Client: The target is the SMI1-KNR4 cell-wall protein from Bacillales: MKDIINLIYGGKPGVDEETLNTTENSLGASFPSQYKELVKLINNCEIGEWIFYPIKDPKNIRKTWDDIVRNNQPSVRFTHIPEDLIQFAENGTGNKLCFKINNNKMEEAIYFWDCETGLTEKIADNLKQFIQQEYELDNEVDLDDE

The starting antibody Fv is: VH: QVQLQESGAEVMKPGASVKISCKATGYVTPRFFIEWMKQRPGGGLEYIGEILVNTGIAYYNEKFKGKATFTADTSSNTAYMQLSSLTSEDSAVYYCARLVNNYYYWGQGTTLTVSS VL: DIELTQSPATLSVTPGDSVSLSCRASQSVKKHLHWYQQKSHEPPRLLIKYASTLESGIPSRFSGSGSGTDFTLSINSVETEDFGMYFCGQSNKAPITFGGGTKLEIK

Consultant: Every structure and binding outcome here is a computed prediction, not an assay measurement.

Client: Numbering each chain sequentially, what does heavy-chain Leu52 to Phe do?

Consultant: Predicted affinity falls. Leu52, in CDR-H2, packs against target Pro74, while the Phe candidate yields no reliable bound structure. The ring may be too bulky there. The starting design remains the current lead.

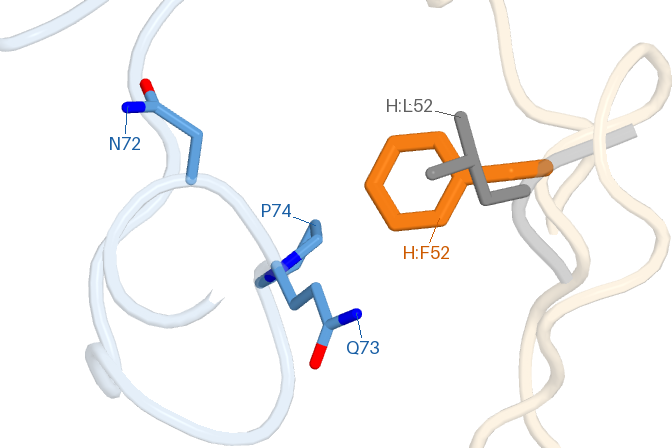
Heavy-chain Leu52 to Phe beside target Asn72, Gln73 and Pro74, with the old side chain gray, the new one orange and target residues blue. Only one of the repeated predictions is pictured each time, with dashes for its possible hydrogen bonds; the text follows the consensus of the predictions, so the two can differ.

Client: What about heavy-chain Phe33 to Leu with Ile57 to Ala?

Consultant: The pair is expected to help and becomes the current lead. In CDR-H1, Leu33 keeps the backbone hydrogen bond to target Glu83 but gives up Phe's packing against Pro74, Arg77 and Glu83. Ala57, in CDR-H2, leaves target Gln73 and only grazes Pro74, while heavy-chain Pro30 gains target Ile101. Smaller side chains may let the loops settle better, though neither substitution can be credited alone.

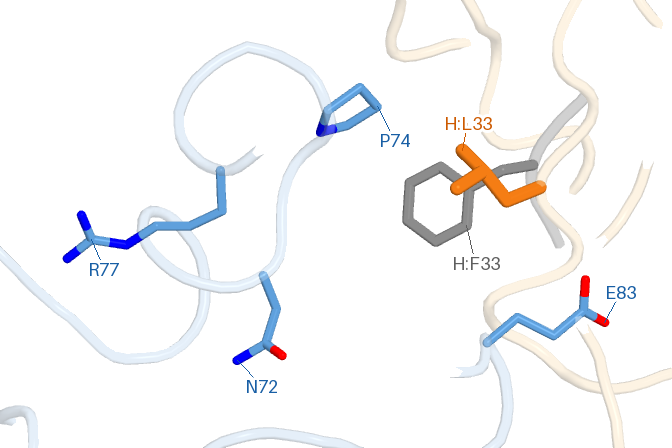
Heavy-chain Phe33 to Leu near target Asn72, Pro74, Arg77 and Glu83.

Client: And heavy-chain Leu33 back to Phe, with light-chain Ile96 to Val?

Consultant: That is a large predicted loss, with no dependable docking. In the current lead, Leu33's backbone bonds to target Glu83, and Ile96 in CDR-L3 brushes target His80. Phe33 was accommodated in the starting design, so these contacts don't explain a drop this steep. Both substitutions are discarded.

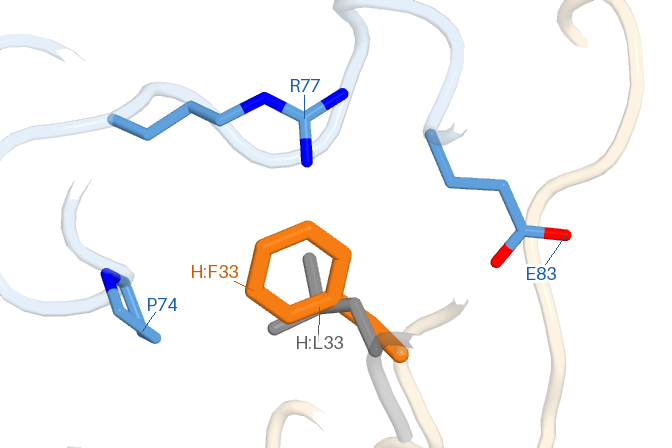
Heavy-chain Leu33 to Phe near target Pro74, Arg77 and Glu83.

Client: How does heavy-chain Tyr27 to Phe fare alongside Asn101 to Arg?

Consultant: The combination is predicted to be severely damaging and is dropped. Tyr27, in CDR-H1, hydrogen-bonds to the backbone of target Ile101, and Phe lacks the hydroxyl for that. Asn101, in CDR-H3, lightly touches target Asp84. Arg might seem a good partner for that acid, but no trustworthy complex emerges, and either change could be responsible.

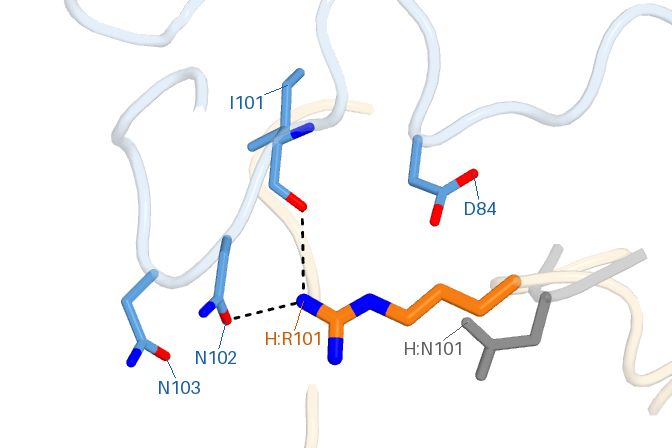
Heavy-chain Asn101 to Arg near target Asp84, Ile101, Asn102 and Asn103.

Client: What happens with heavy-chain Glu50 to Val and light-chain Ala94 to Leu?

Consultant: Predicted affinity rises, making this the current lead. Ala94, in CDR-L3, packed against target Phe78, and the longer Leu reaches Ser75 too. Val50, in CDR-H2, touches target Pro74 more lightly than Glu did. Elsewhere, heavy-chain Phe32 gains packing on target Glu83, Thr29 loses its hydrogen bond to it, and Pro30 leaves target Ile101. Extra nonpolar coverage and one less charge to shed water from could both contribute.

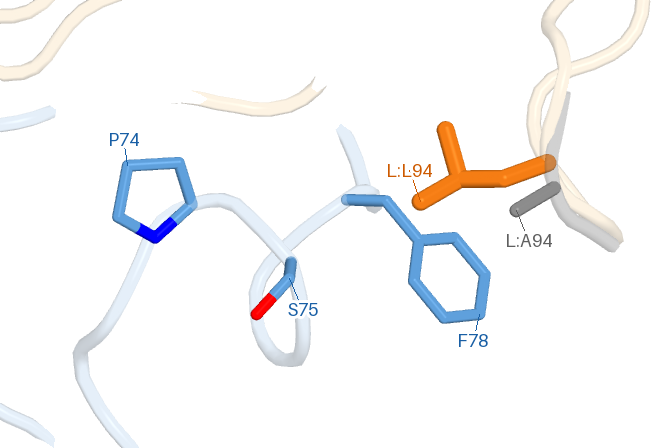
Light-chain Ala94 to Leu near target Pro74, Ser75 and Phe78.

Client: What of heavy-chain Arg98 to Ile with Tyr104 to Thr, both in CDR-H3?

Consultant: They are expected to hurt badly, so the current lead stays. Arg98 packs against target Glu83 and forms a salt bridge with it, while Tyr104 skims target His80. The candidate has no credible binding geometry. Losing the charge pair is a plausible cause, but the smaller residue at 104 may matter too.

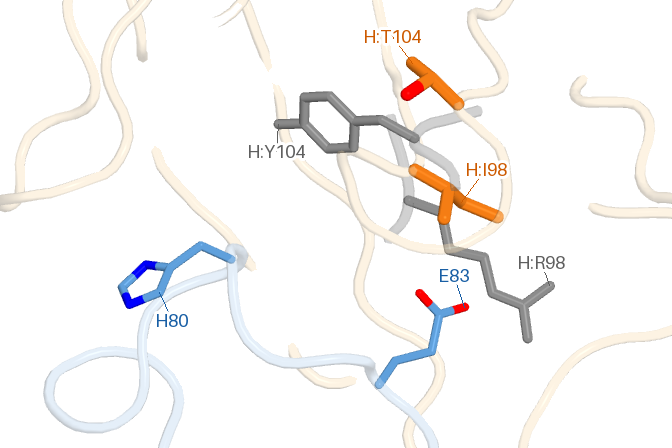
Heavy-chain Arg98 to Ile and Tyr104 to Thr near target His80 and Glu83.

Client: And heavy-chain Asn101 to His with light-chain Lys49 to Tyr?

Consultant: This is predicted to impair binding and is set aside. His101 turns a faint contact with target Asp84 into a hydrogen bond. Framework Tyr49 packs against target Gly118, where Lys only brushed Thr117, Gly118 and Leu119. Heavy-chain Pro30 gains target Gly28, while Leu33 loses target Pro74. The contacts, mostly gains, don't account for the result.

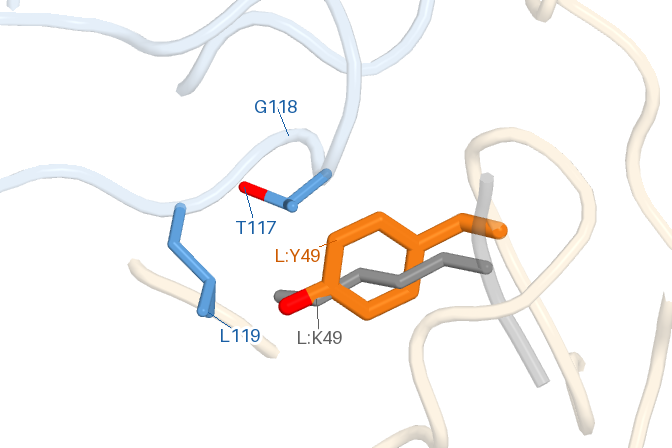
Light-chain Lys49 to Tyr near target Thr117, Gly118 and Leu119.

Client: How about heavy-chain Leu99 to Tyr with light-chain Asn92 to Leu?

Consultant: A predicted gain, and both are carried forward. In CDR-H3, Tyr99 preserves Leu's packing against target His80, Ile81 and Pro82, and its backbone-to-backbone hydrogen bond with Glu83. Position 92, in CDR-L3, just grazes target Phe78 either way. Heavy-chain Thr29 regains its bond to target Glu83, and Leu33 packs against target Arg77. The aromatic ring may cover this loop more fully, though its share is uncertain.

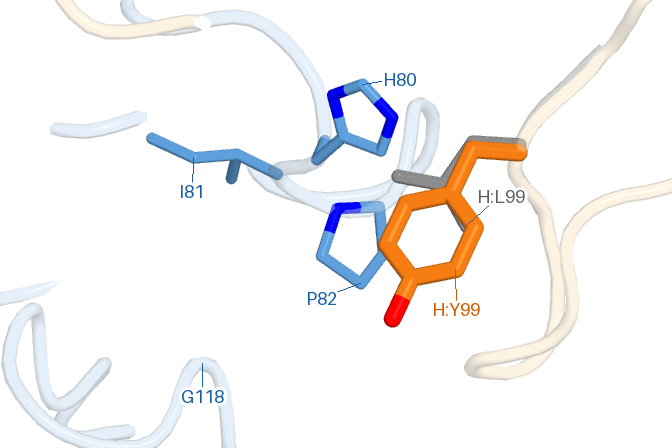
Heavy-chain Leu99 to Tyr near target His80, Ile81, Pro82 and Gly118.

Client: What does heavy-chain Phe32 to Lys do?

Consultant: It is predicted to be tolerated, without advantage, so the current lead stands. This CDR-H1 position makes only glancing contact with target Glu83 before and after, and the added positive charge forms no salt bridge. Heavy-chain Tyr27 picks up a hydrogen bond to target Asp84.

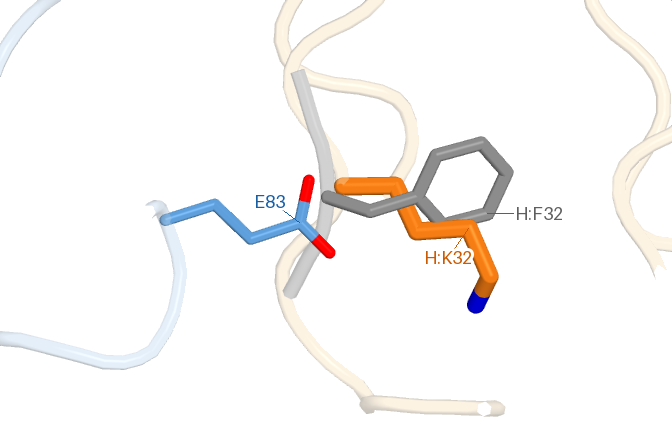
Heavy-chain Phe32 to Lys near target Glu83.

Client: And heavy-chain Phe32 to Val?

Consultant: Val is predicted to improve binding and joins the current lead. It too scarcely meets target Glu83, but neighbouring heavy-chain Leu33 now packs against that residue. Since Phe and Lys fare alike, the benefit may be indirect, with a compact, branched side chain shaping the loop better.

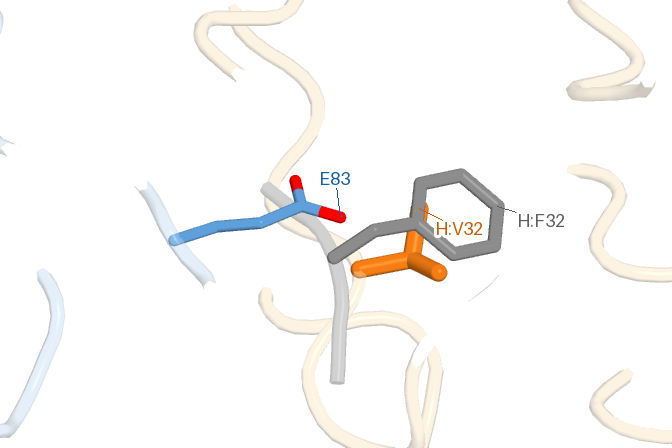
Heavy-chain Phe32 to Val near target Glu83.

Client: What about heavy-chain Asn54 to Arg?

Consultant: It is predicted to be advantageous and is kept. Asn54, in CDR-H2, had no lasting contact with the target. Arg hydrogen-bonds to the backbones of target Asn25 and Ser26 and packs against Gly28, although heavy-chain Leu33 loses its packing on target Glu83. Arg's reach and hydrogen-bond donors probably suit the carbonyls exposed at the end of this helix.

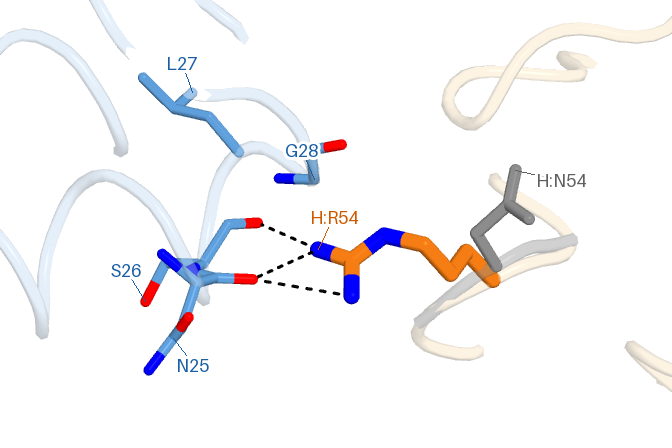
Heavy-chain Asn54 to Arg near target Asn25, Ser26, Leu27 and Gly28.

Client: And heavy-chain Pro30 to Arg?

Consultant: Predicted affinity is essentially unchanged, and Pro stays. In CDR-H1, Pro30 packs against target Gly28 and Ile101. Arg keeps Gly28, trades Ile101 for packing and a backbone hydrogen bond with Asn104, and bonds to Asn25. Heavy-chain Tyr27 and Arg31 gain bonds to the backbones of target Asn103 and Glu83 respectively, but Tyr27 lets go of target Asp84 and Thr29 of Glu83. Leu33 shifts from target Arg77 to Glu83. The exchanges seem to cancel.

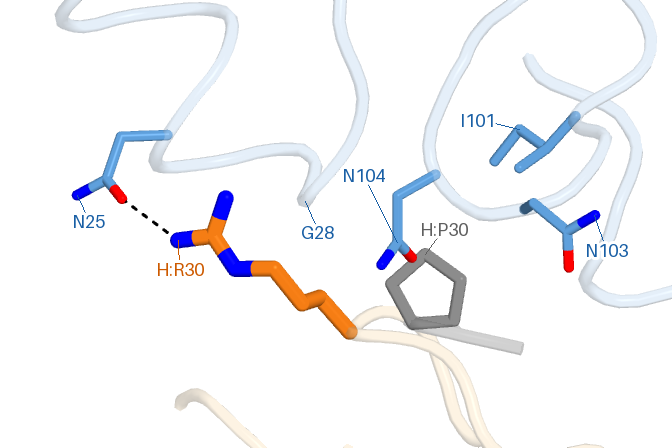
Heavy-chain Pro30 to Arg near target Asn25, Gly28, Ile101, Asn103 and Asn104.

Client: How does heavy-chain Arg98 to Ile do with Tyr104 to Gly?

Consultant: Predicted affinity falls sharply, and the current lead holds. Ile98 has no salt bridge and hardly reaches target Glu83, while Gly104 abandons Tyr's packing against target His80. Heavy-chain Tyr27, Thr29 and Pro30 also lose contacts with target Asp84, Glu83 and Ile101 respectively. Both Ile98 candidates replace Tyr104 as well, so the two effects can't be separated.

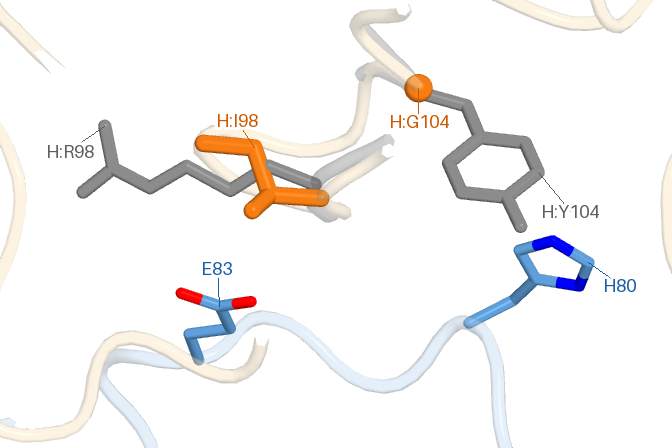
Heavy-chain Arg98 to Ile and Tyr104 to Gly near target His80 and Glu83.

Client: What about heavy-chain Glu35 to Gly with Tyr99 to Met?

Consultant: Together they are expected to hurt greatly, and neither is kept. Gly35, in CDR-H1, loses Glu's slight contact with target Thr79. Met99 retains target His80 and Ile81 but loses Pro82 and the backbone bond with Glu83. Heavy-chain Tyr27 and Leu33 release target Asp84 and Arg77. Light-chain Lys30 and His32 gain target Glu116 and Cys115, and heavy-chain Arg31 moves away from like-charged target Arg77, evidently without compensating. Flexible Met or a gap left by Gly may unsettle the central contacts.

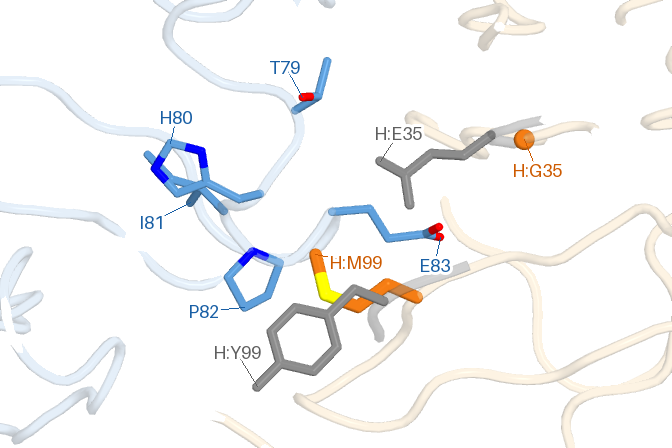
Heavy-chain Tyr99 to Met and Glu35 to Gly near target Thr79, His80, Ile81, Pro82 and Glu83.

Client: Which candidate is best overall?

Consultant: The one that added Arg54, which has a confidently modelled interface and a large predicted gain over the start. It carries heavy-chain Val32, Leu33, Val50, Arg54, Ala57 and Tyr99, with light-chain Leu92 and Leu94.

Its sequence is: VH: QVQLQESGAEVMKPGASVKISCKATGYVTPRVLIEWMKQRPGGGLEYIGVILVRTGAAYYNEKFKGKATFTADTSSNTAYMQLSSLTSEDSAVYYCARYVNNYYYWGQGTTLTVSS VL: DIELTQSPATLSVTPGDSVSLSCRASQSVKKHLHWYQQKSHEPPRLLIKYASTLESGIPSRFSGSGSGTDFTLSINSVETEDFGMYFCGQSLKLPITFGGGTKLEIK

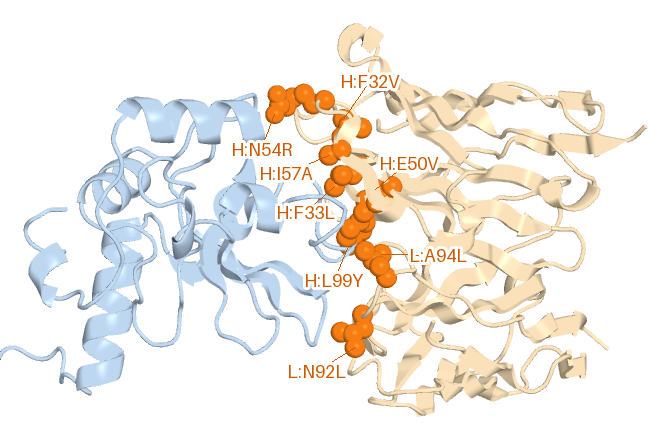
The final complex, with the target pale blue, the binder pale orange and side chains that differ from the start as orange spheres.

Client: So what does this target want from a binder?

Consultant: The predictions favor a grip centred on target Glu83, with a salt bridge from heavy-chain Arg98 and hydrogen bonds from Thr29 and the backbones of Leu33 and Tyr99. Aromatics surround target His80: heavy-chain Tyr99 and Tyr104, and light-chain His34, Tyr36 and Tyr50, the last also covering target Trp113, Thr117 and Gly118.

Around target Pro74 and Ser75, they favor modest aliphatic side chains at heavy-chain 33, 50, 52 and 57 and light-chain 94. Heavy-chain 32 does best with compact Val, 54 with a long donor reaching the helix end, and 27 keeps Tyr's hydroxyl for target Asp84.

They argue against Phe at heavy-chain 52, replacing Arg98 and Tyr104 together, and pairing Gly35 with Met99. Extra hydrogen bonds, as with heavy-chain Arg30 or His101, do not by themselves assure a predicted gain.